Client: The target is a bacterial transcriptional regulator of the XRE family. Its sequence is: MSESISPLTNYGERIRTLRNRQGMELEQLAELTETTPEMMNRIERSLAHPSFSMIERMARVLGVPYEHLLRDIWPAQMIFQQEEDQKIIDLPSS

The starting design, a minibinder of 93 residues, is: SISLPFLKKWLKRFSEKQLQQLVDYLEKHGDPDSEEHIIFMIELQFLLGLKKHGSIEKALKYVKKFGKKKYKNSKKRQKIFNKAYKELKKEAQ

In silico complex, binder last:
């Protein structure tokens, strides 16, 4: 049983927002990230957790640093609360 | 597809305990019939294998053993696992 914070943020809305800002259809994002429209829809609805490799592909396609997507998908409190709880993972500060 | 350079970056970011927490979470909340779920599980088990055994070759064996045991009762999941495992092995060479 997880004793951490809530396991989910609404990371799917973040991904959808980034896609919409680029005028990209869901099917286009799915194709460019090497997945199906069904799977991408589930990711955008926060019903499926993207793999690390999918996070990298989404970040590249959407034009954002992958660290920004990681933070939205796996909040630092969920991942670092247990033993290495400190400042959030090395975010670009410049 | 699986990105080995990114997996190596993730190895430095997570402890073995944190990786196990992610595995446990994904097993509880994920859809085991989806390709993305199986890919993510492979990535997590590969990183766990690296933490436990210290070499890519041993980590690949760890992942293969995991998948053989975990998906033995489902041809669909085995097919997805085998495809993704072959990709990981190719990337690791």
């Amino acid at each position: 049983m997880s004793e951490s914070i809530s396991p989910l943020t609404n990371y799917g809305e973040r991904i959808r927002t980034l896609r919409n800002r680029q005028g990209m259809e869901l099917e286009q994002l799915a194709e460019l990230t090497e997945t199906t429209p069904e799977m991408m829809n589930r990711i955008e609805r926060s019903l499926a957790h993207p793999s690390f490799s999918m996070i990298e592909r989404m970040a590249r396609v959407l034009g954002v640093p992958y660290e920004h997507l990681l933070r939205d998908i796996w909040p630092a409190q969920m991942i670092f609360q247990q033993e290495e709880d400190q400042k959030i993972i090395d975010l670009p500060s410049s | 597809s699986i990105s080995l350079p990114f997996l190596k970056k993730w190895l430095k970011r997570f402890s073995e305990k944190q990786l196990q927490q992610l595995v446990d979470y994904l097993e509880k909340h994920g859809d085991p019939d989806s390709e993305e779920h199986i890919i993510f599980m492979i990535e997590l088990q590969f990183l766990l294998g690296l933490k436990k055994h210290g070499s890519i070759e041993k980590a690949l064996k760890y992942v293969k053993k995991f998948g053989k045991k975990k998906y033995k009762n489902s041809k669909k999941r085995q097919k997805i696992f085998n495809k993704a495992y072959k990709e990981l092995k190719k990337e690791a060479q």

Where does it sit?

Consultant: It covers target helix residues including F52, S53, Y66 and L70, along with target loop residues H49 to S51 and W74. The binder contributes its N-terminus and first three helices. Every structure and outcome here is computed, and none is measured.

Client: Do D31E and L47K together sacrifice binding strength?

Consultant: Yes, predicted strength falls far below that of the start. Binder D31 forms a salt bridge with target R42, and binder L47 rests on target F52. The mutant has no reliable placement. A charge beside that aromatic ring may be costly, but neither replacement is isolated.

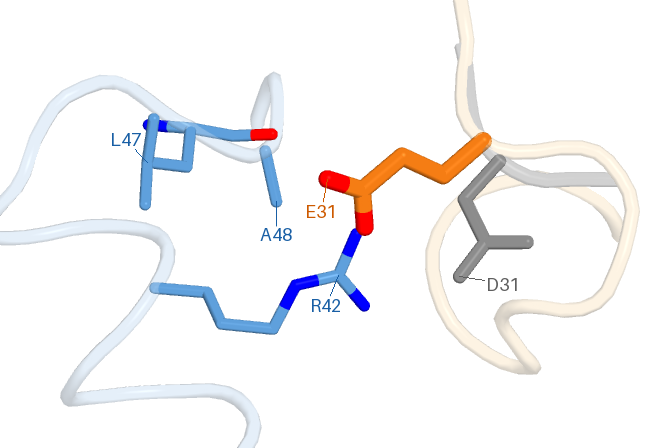
D31E laid onto the earlier pose near target R42, with the old side chain gray, the new one orange and target residues blue. Each close-up shows one of several predicted models, with close polar atoms joined by dashes; the discussion ignores those that don't recur across predictions.

Client: Say what E36H does to the interaction.

Consultant: It greatly loosens the predicted interaction. E36, in helix 3, lies against target M39, P50 and M54 and hydrogen-bonds to the backbone and side chain of target S51. Histidine yields no convincing pose, probably because its ring cannot reproduce the carboxylate's bonds.

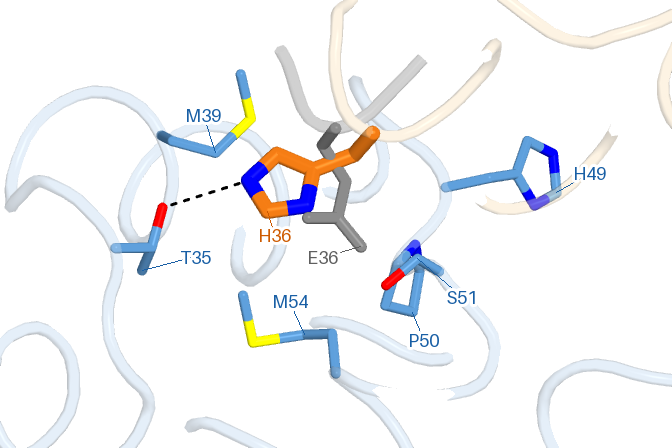
E36H beside target M39, P50, S51 and M54.

Client: What do Q18H and E43D do to the strength of the complex?

Consultant: They are predicted to weaken it severely. Binder Q18 only grazes target I79 and F80, whereas E43, in helix 3, hydrogen-bonds to the backbone of target F52 and S53 and to the S53 hydroxyl. No dependable pose remains. I suspect the shorter acid, though the pair leaves that open.

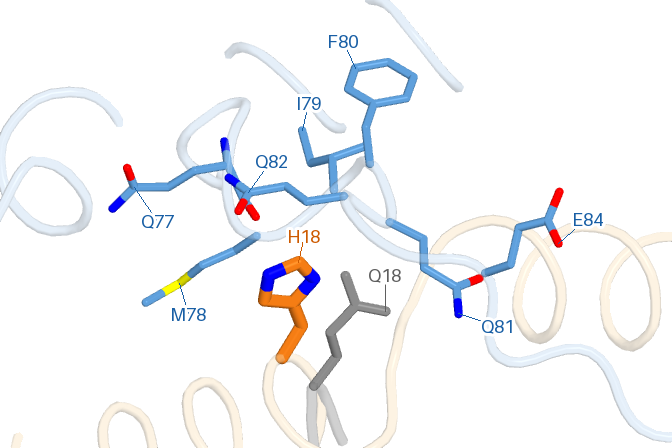
Q18H near target I79, F80 and Q81.

Client: How would F40N change engagement with the target?

Consultant: It strengthens predicted engagement and becomes the running best. F40, in helix 3, presses against target H49, S51, F52 and W74. Asparagine instead hydrogen-bonds to the backbone of target H49 and P50 and to the H49 side chain, while binder F6 gains contact with target F52. A small amide seems to suit this loop's polar groups.

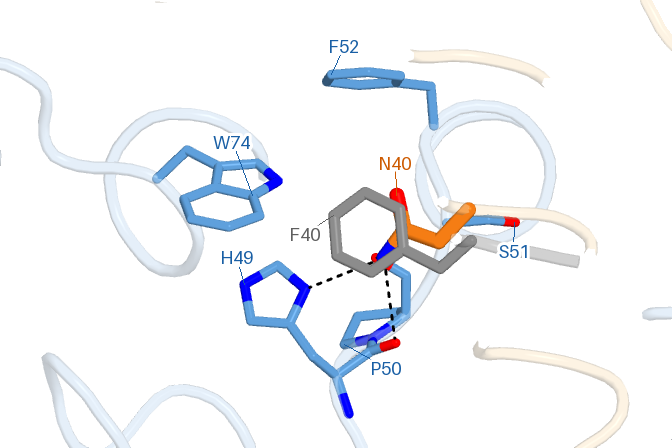
F40N among target H49, P50, S51, F52 and W74.

Client: How does R13K compare with the running best in affinity?

Consultant: Its predicted affinity is a close match, and it is not kept. Either side chain reaches target L70 from helix 1, so the two long, positive residues appear interchangeable here. The pose shifts, bringing binder L22 against target M78.

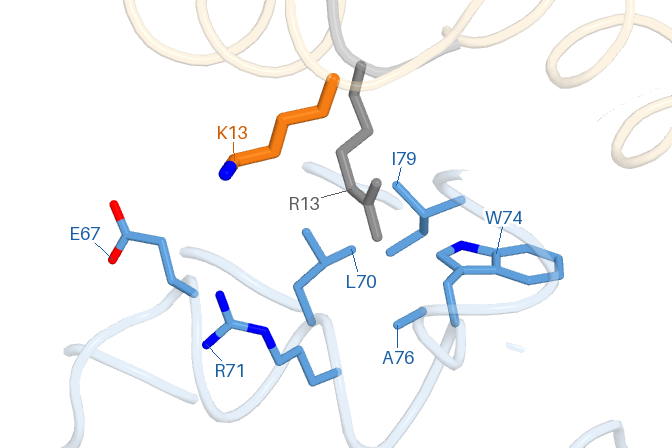
R13K near target E67 and L70.

Client: Tag E43Y as better, worse or a tie.

Consultant: Worse by a wide margin, in the prediction. The glutamate that bonds to target F52 and S53 is gone, and the binder has no settled placement. Tyrosine is probably too bulky, and lacks the paired oxygens that accept those hydrogen bonds.

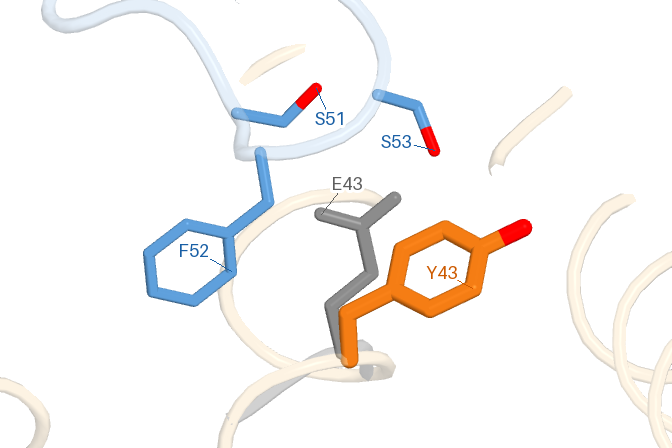
E43Y laid onto the earlier pose beside target S51, F52 and S53.

Client: Does F14M sacrifice binding strength?

Consultant: Yes, a great deal of predicted strength is lost. This binder loop residue trades target F52 for I79 as the pose shifts. Binder W10 gains target Y66 but leaves F52 and I55, and binder R13 leaves target L70. The rigid ring may help hold helix 1 in place.

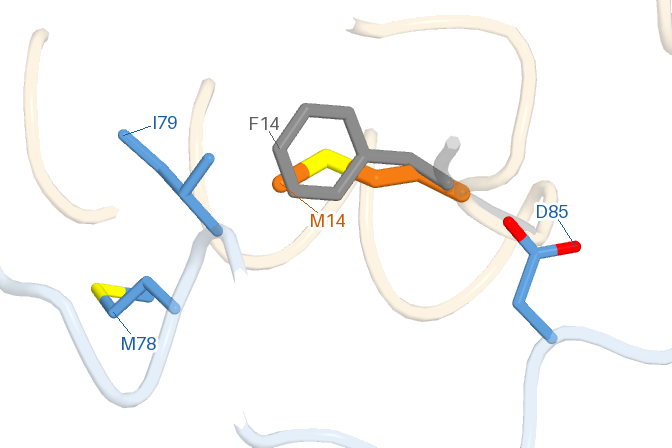
F14M near target M78, I79 and D85, with the old binder laid onto the new pose.

Client: Say what W10E does to the interaction.

Consultant: It tightens the modelled interaction greatly and joins F40N in the running best. W10, in helix 1, contacts target F52, I55, L70 and W74. Glutamate instead touches and hydrogen-bonds to target Y66. In the shifted pose, binder R13 forms a salt bridge with target E67 and touches I88, while binder K17 pairs with target D85. Removing the large ring may permit this rearrangement.

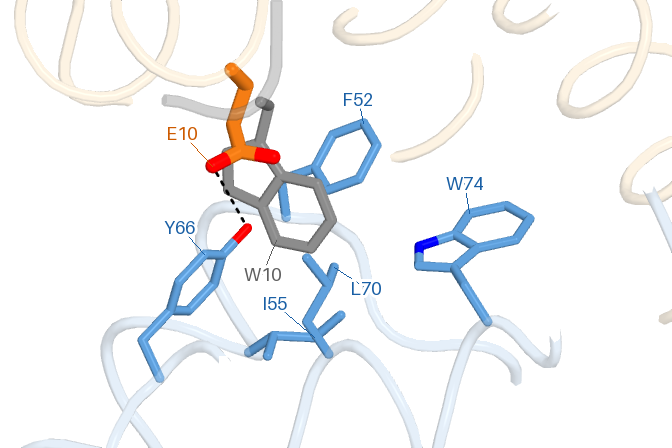
W10E among target F52, I55, Y66, L70 and W74.

Client: What does H29E do to the strength of the complex?

Consultant: It weakens the computed complex. Both residues, in helix 2, merely brush target I5, so local contacts do not explain it. Elsewhere, the salt bridges of binder R13 and K17 disappear.

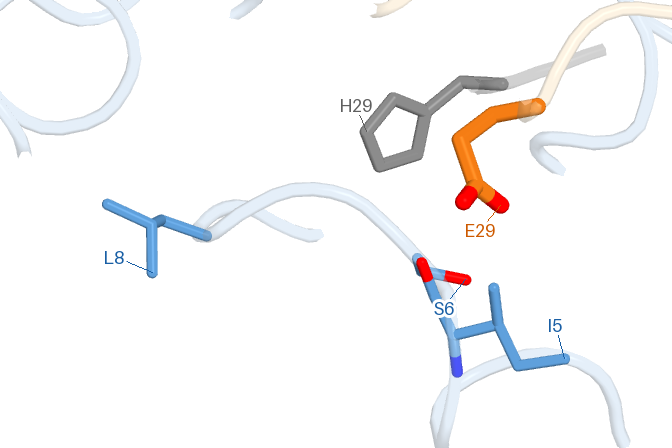
H29E near target I5, S6 and L8.

Client: How would E43L change engagement?

Consultant: It sharply weakens predicted engagement, leaving no credible pose. Leucine could in principle lie against target F52, but its side chain cannot hydrogen-bond to that residue's backbone or to target S53. Nonpolar contact alone seems insufficient.

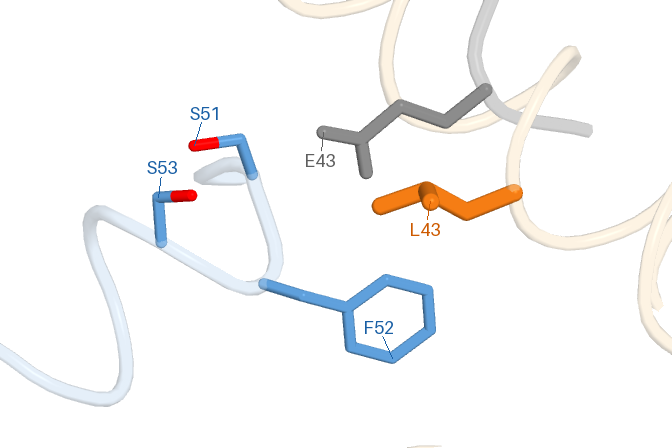
E43L beside target S51, F52 and S53.

Client: I would like to know how R13I compares with the running best in affinity.

Consultant: Its predicted affinity falls short. Arginine pairs with target E67 and lies along L70 and I88, while isoleucine scarcely reaches L70. The pose moves, and binder K17 also loses its salt bridge. Given the earlier tie with lysine, length and positive charge probably both help.

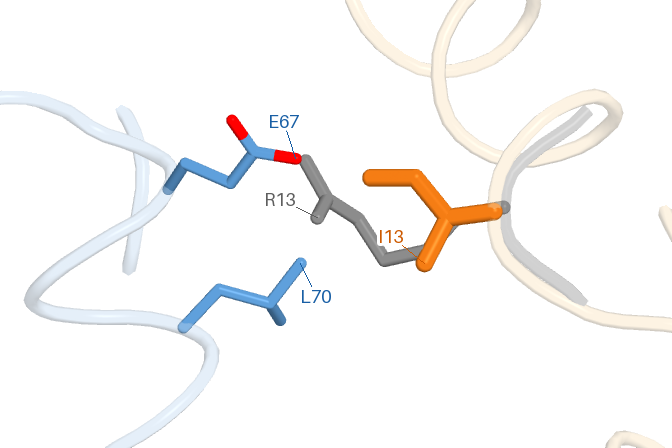
R13I near target E67 and L70, with the old binder laid onto the new pose.

Client: Is Y25F better, worse or a tie?

Consultant: Worse, as modelled. This helix 2 ring keeps target W74 but exchanges I79 for M78, and the shifted binder loses contacts with target D85 and I88. The tyrosine hydroxyl has no evident target partner in the running best, so the cause is unclear.

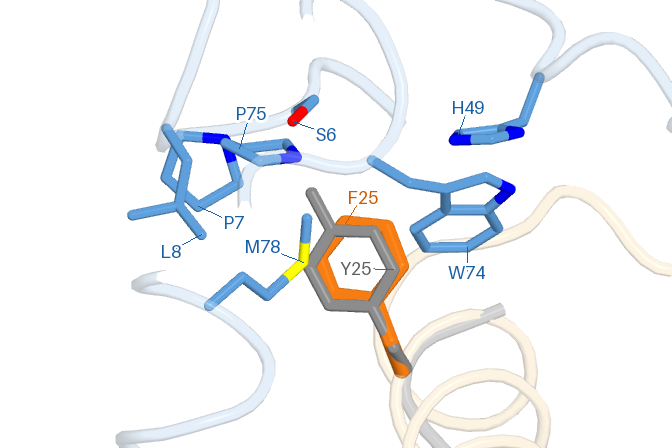
Y25F near target W74, P75 and M78.

Client: Does L47S sacrifice binding strength?

Consultant: Yes, predicted strength drops. Binder L47 covers target F52 from helix 3, whereas serine makes no lasting target contact. It is presumably too small and polar for that aromatic surface.

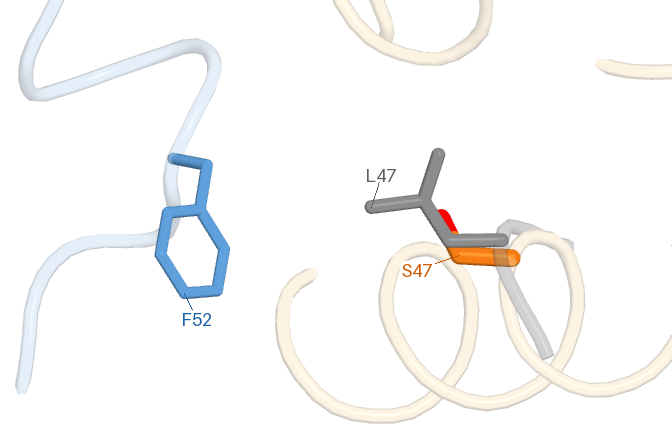
L47S beside target F52.

Client: Say what F14M does now that the binder carries E10.

Consultant: It loosens the predicted interaction, though less than before. Phenylalanine touches target F52, F80 and I89, and methionine retains only F52. The pose shifts, and binder R13 slips off target L70 and I88. Both backgrounds suggest a preference for the broad ring.

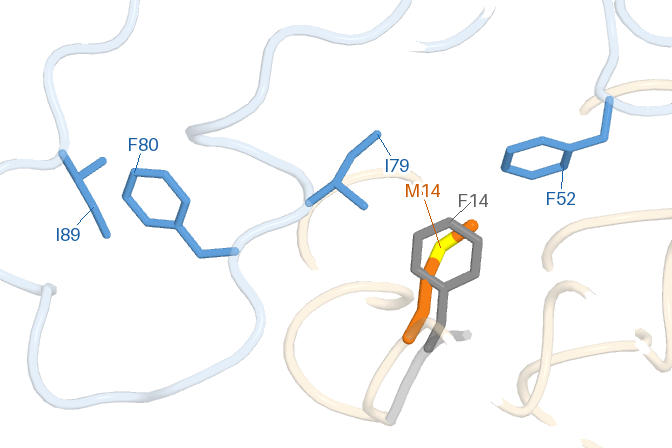
F14M among target F52, I79, F80 and I89.

Client: What do Q18V and Q21F do to the strength of the complex?

Consultant: They weaken it greatly in the prediction. Both helix 2 glutamines contact target F80, and binder Q18 also touches target I88 and hydrogen-bonds to the D85 backbone. After a shift, valine meets target Q81 and phenylalanine hardly reaches target L8. This mutant alone cannot separate their effects.

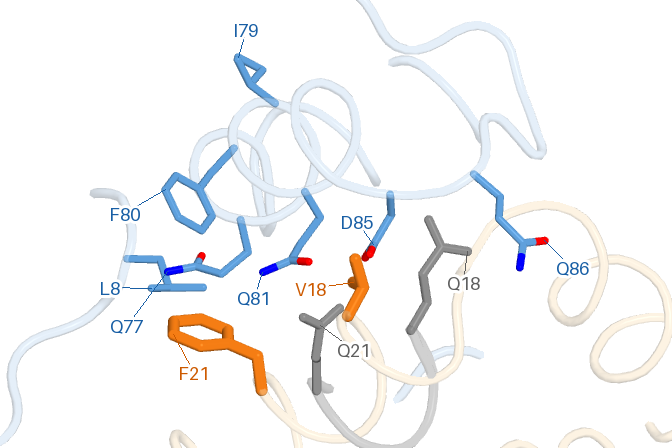
Q18V and Q21F with target L8, F80, Q81 and D85.

Client: How would Q18V alone change engagement?

Consultant: Predicted engagement is far weaker, so Q21F is not needed for a large loss. Valine contacts target M78 and I79 instead of F80, D85 and I88, and binder Q21 and L22 lose target F80. Glutamine's reach and its bond to the target backbone are the likely missing features.

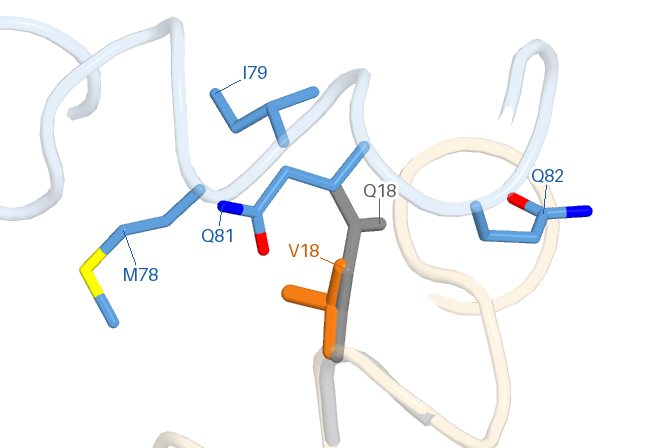
Q18V near target M78, I79 and Q81, with the old binder laid onto the new pose.

Client: How does L22E compare with the running best in affinity?

Consultant: It is expected to fall far short. L22, in helix 2, nestles against target W74, I79 and F80. Glutamate keeps target W74 and hydrogen-bonds to H49 and Q77 in a shifted pose. Those bonds apparently cannot repay the lost nonpolar contact and the cost of partly burying a charge.

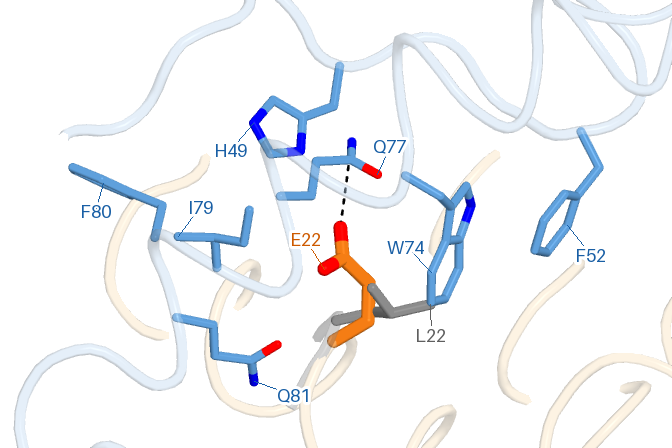
L22E among target H49, W74, Q77, I79 and F80.

Client: Tag E10L with L22M as better, worse or a tie.

Consultant: Better by prediction, and both replacements enter the running best. Binder position 10 gives up its hydrogen bond to target Y66 and rests on target F52. Binder M22 keeps target W74 and exchanges I79 and F80 for F52 and M78. As the pose shifts, binder K9 reaches target Y66 and binder R13 bonds to the target I79 backbone, though binder K17 loses its salt bridge. Fuller nonpolar coverage of target F52 may explain the gain, but neither replacement can be credited alone.

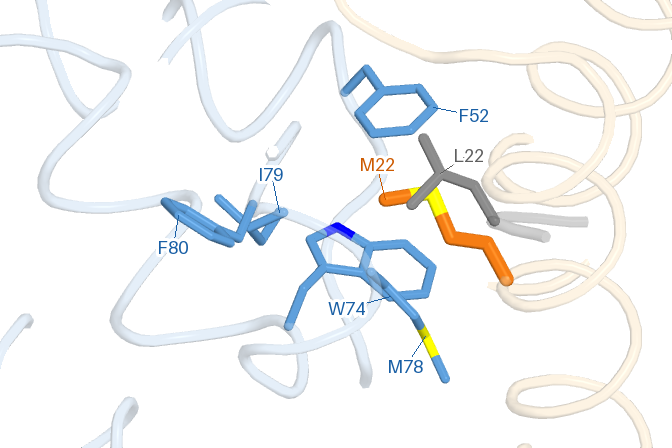
L22M among target F52, W74, M78, I79 and F80.

Client: Does E43D on its own sacrifice binding strength?

Consultant: Yes, predicted strength declines. Aspartate only skims target S51 and S53, losing glutamate's hydrogen bonds to target F52 and S53. Binder S1 and S3 also lose their original backbone hydrogen bonds. The charge is unchanged, which points to reach as the problem.

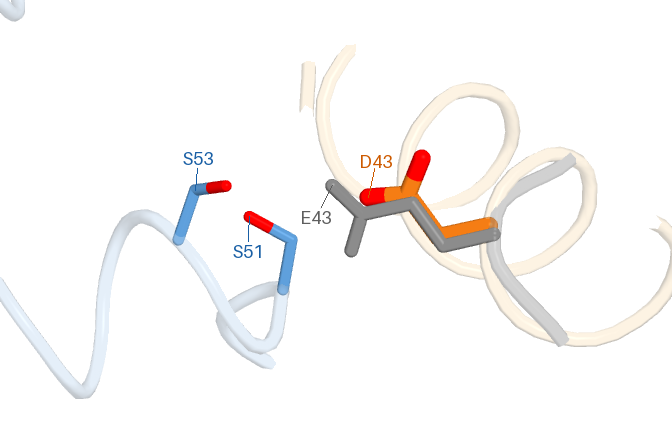
E43D near target S51 and S53, with the old binder laid onto the new pose.

Client: Which design is best overall?

Consultant: The one carrying W10L, L22M and F40N relative to the start. It ranks far above the start, with a confidently predicted interface. Its sequence is: SISLPFLKKLLKRFSEKQLQQMVDYLEKHGDPDSEEHIINMIELQFLLGLKKHGSIEKALKYVKKFGKKKYKNSKKRQKIFNKAYKELKKEAQ

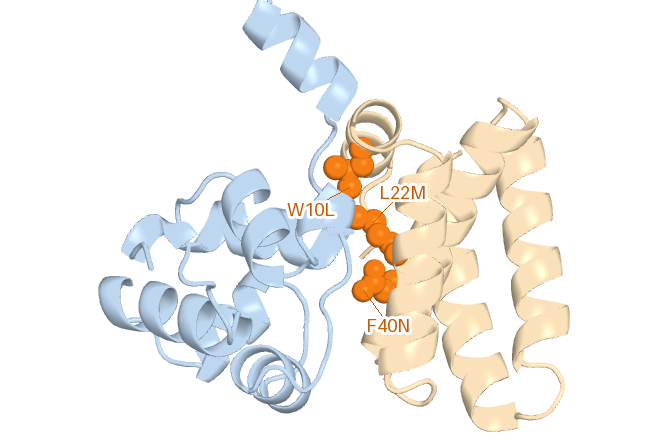
The whole final complex, with the target pale blue, the binder pale orange and the side chains that differ from the start as orange spheres.

Client: What does this target want from a binder?

Consultant: The predictions favor precise hydrogen bonding from helix 3 to the target stretch from H49 to S53. That means glutamate at binder positions 36 and 43, and asparagine over phenylalanine at 40. Position 43 seems to need both the carboxylate and its full reach, since tyrosine, leucine and aspartate all fare worse.

They also favor nonpolar cover around target F52 and W74, with phenylalanine at binder position 14, leucine at 47, and leucine at 10 paired with methionine at 22. More bulk is not always useful, as glutamate far outranks tryptophan at 10. Around that core, the preferred binder residues are a long positive side chain at 13, glutamine at 18 and tyrosine at 25.

The predictions argue against an acid at binder position 22 or 29, histidine at 36, serine at 47, methionine at 14, and short branched side chains at 13 or 18. Because the pose often shifts, each preference is best supported in the background where it appears.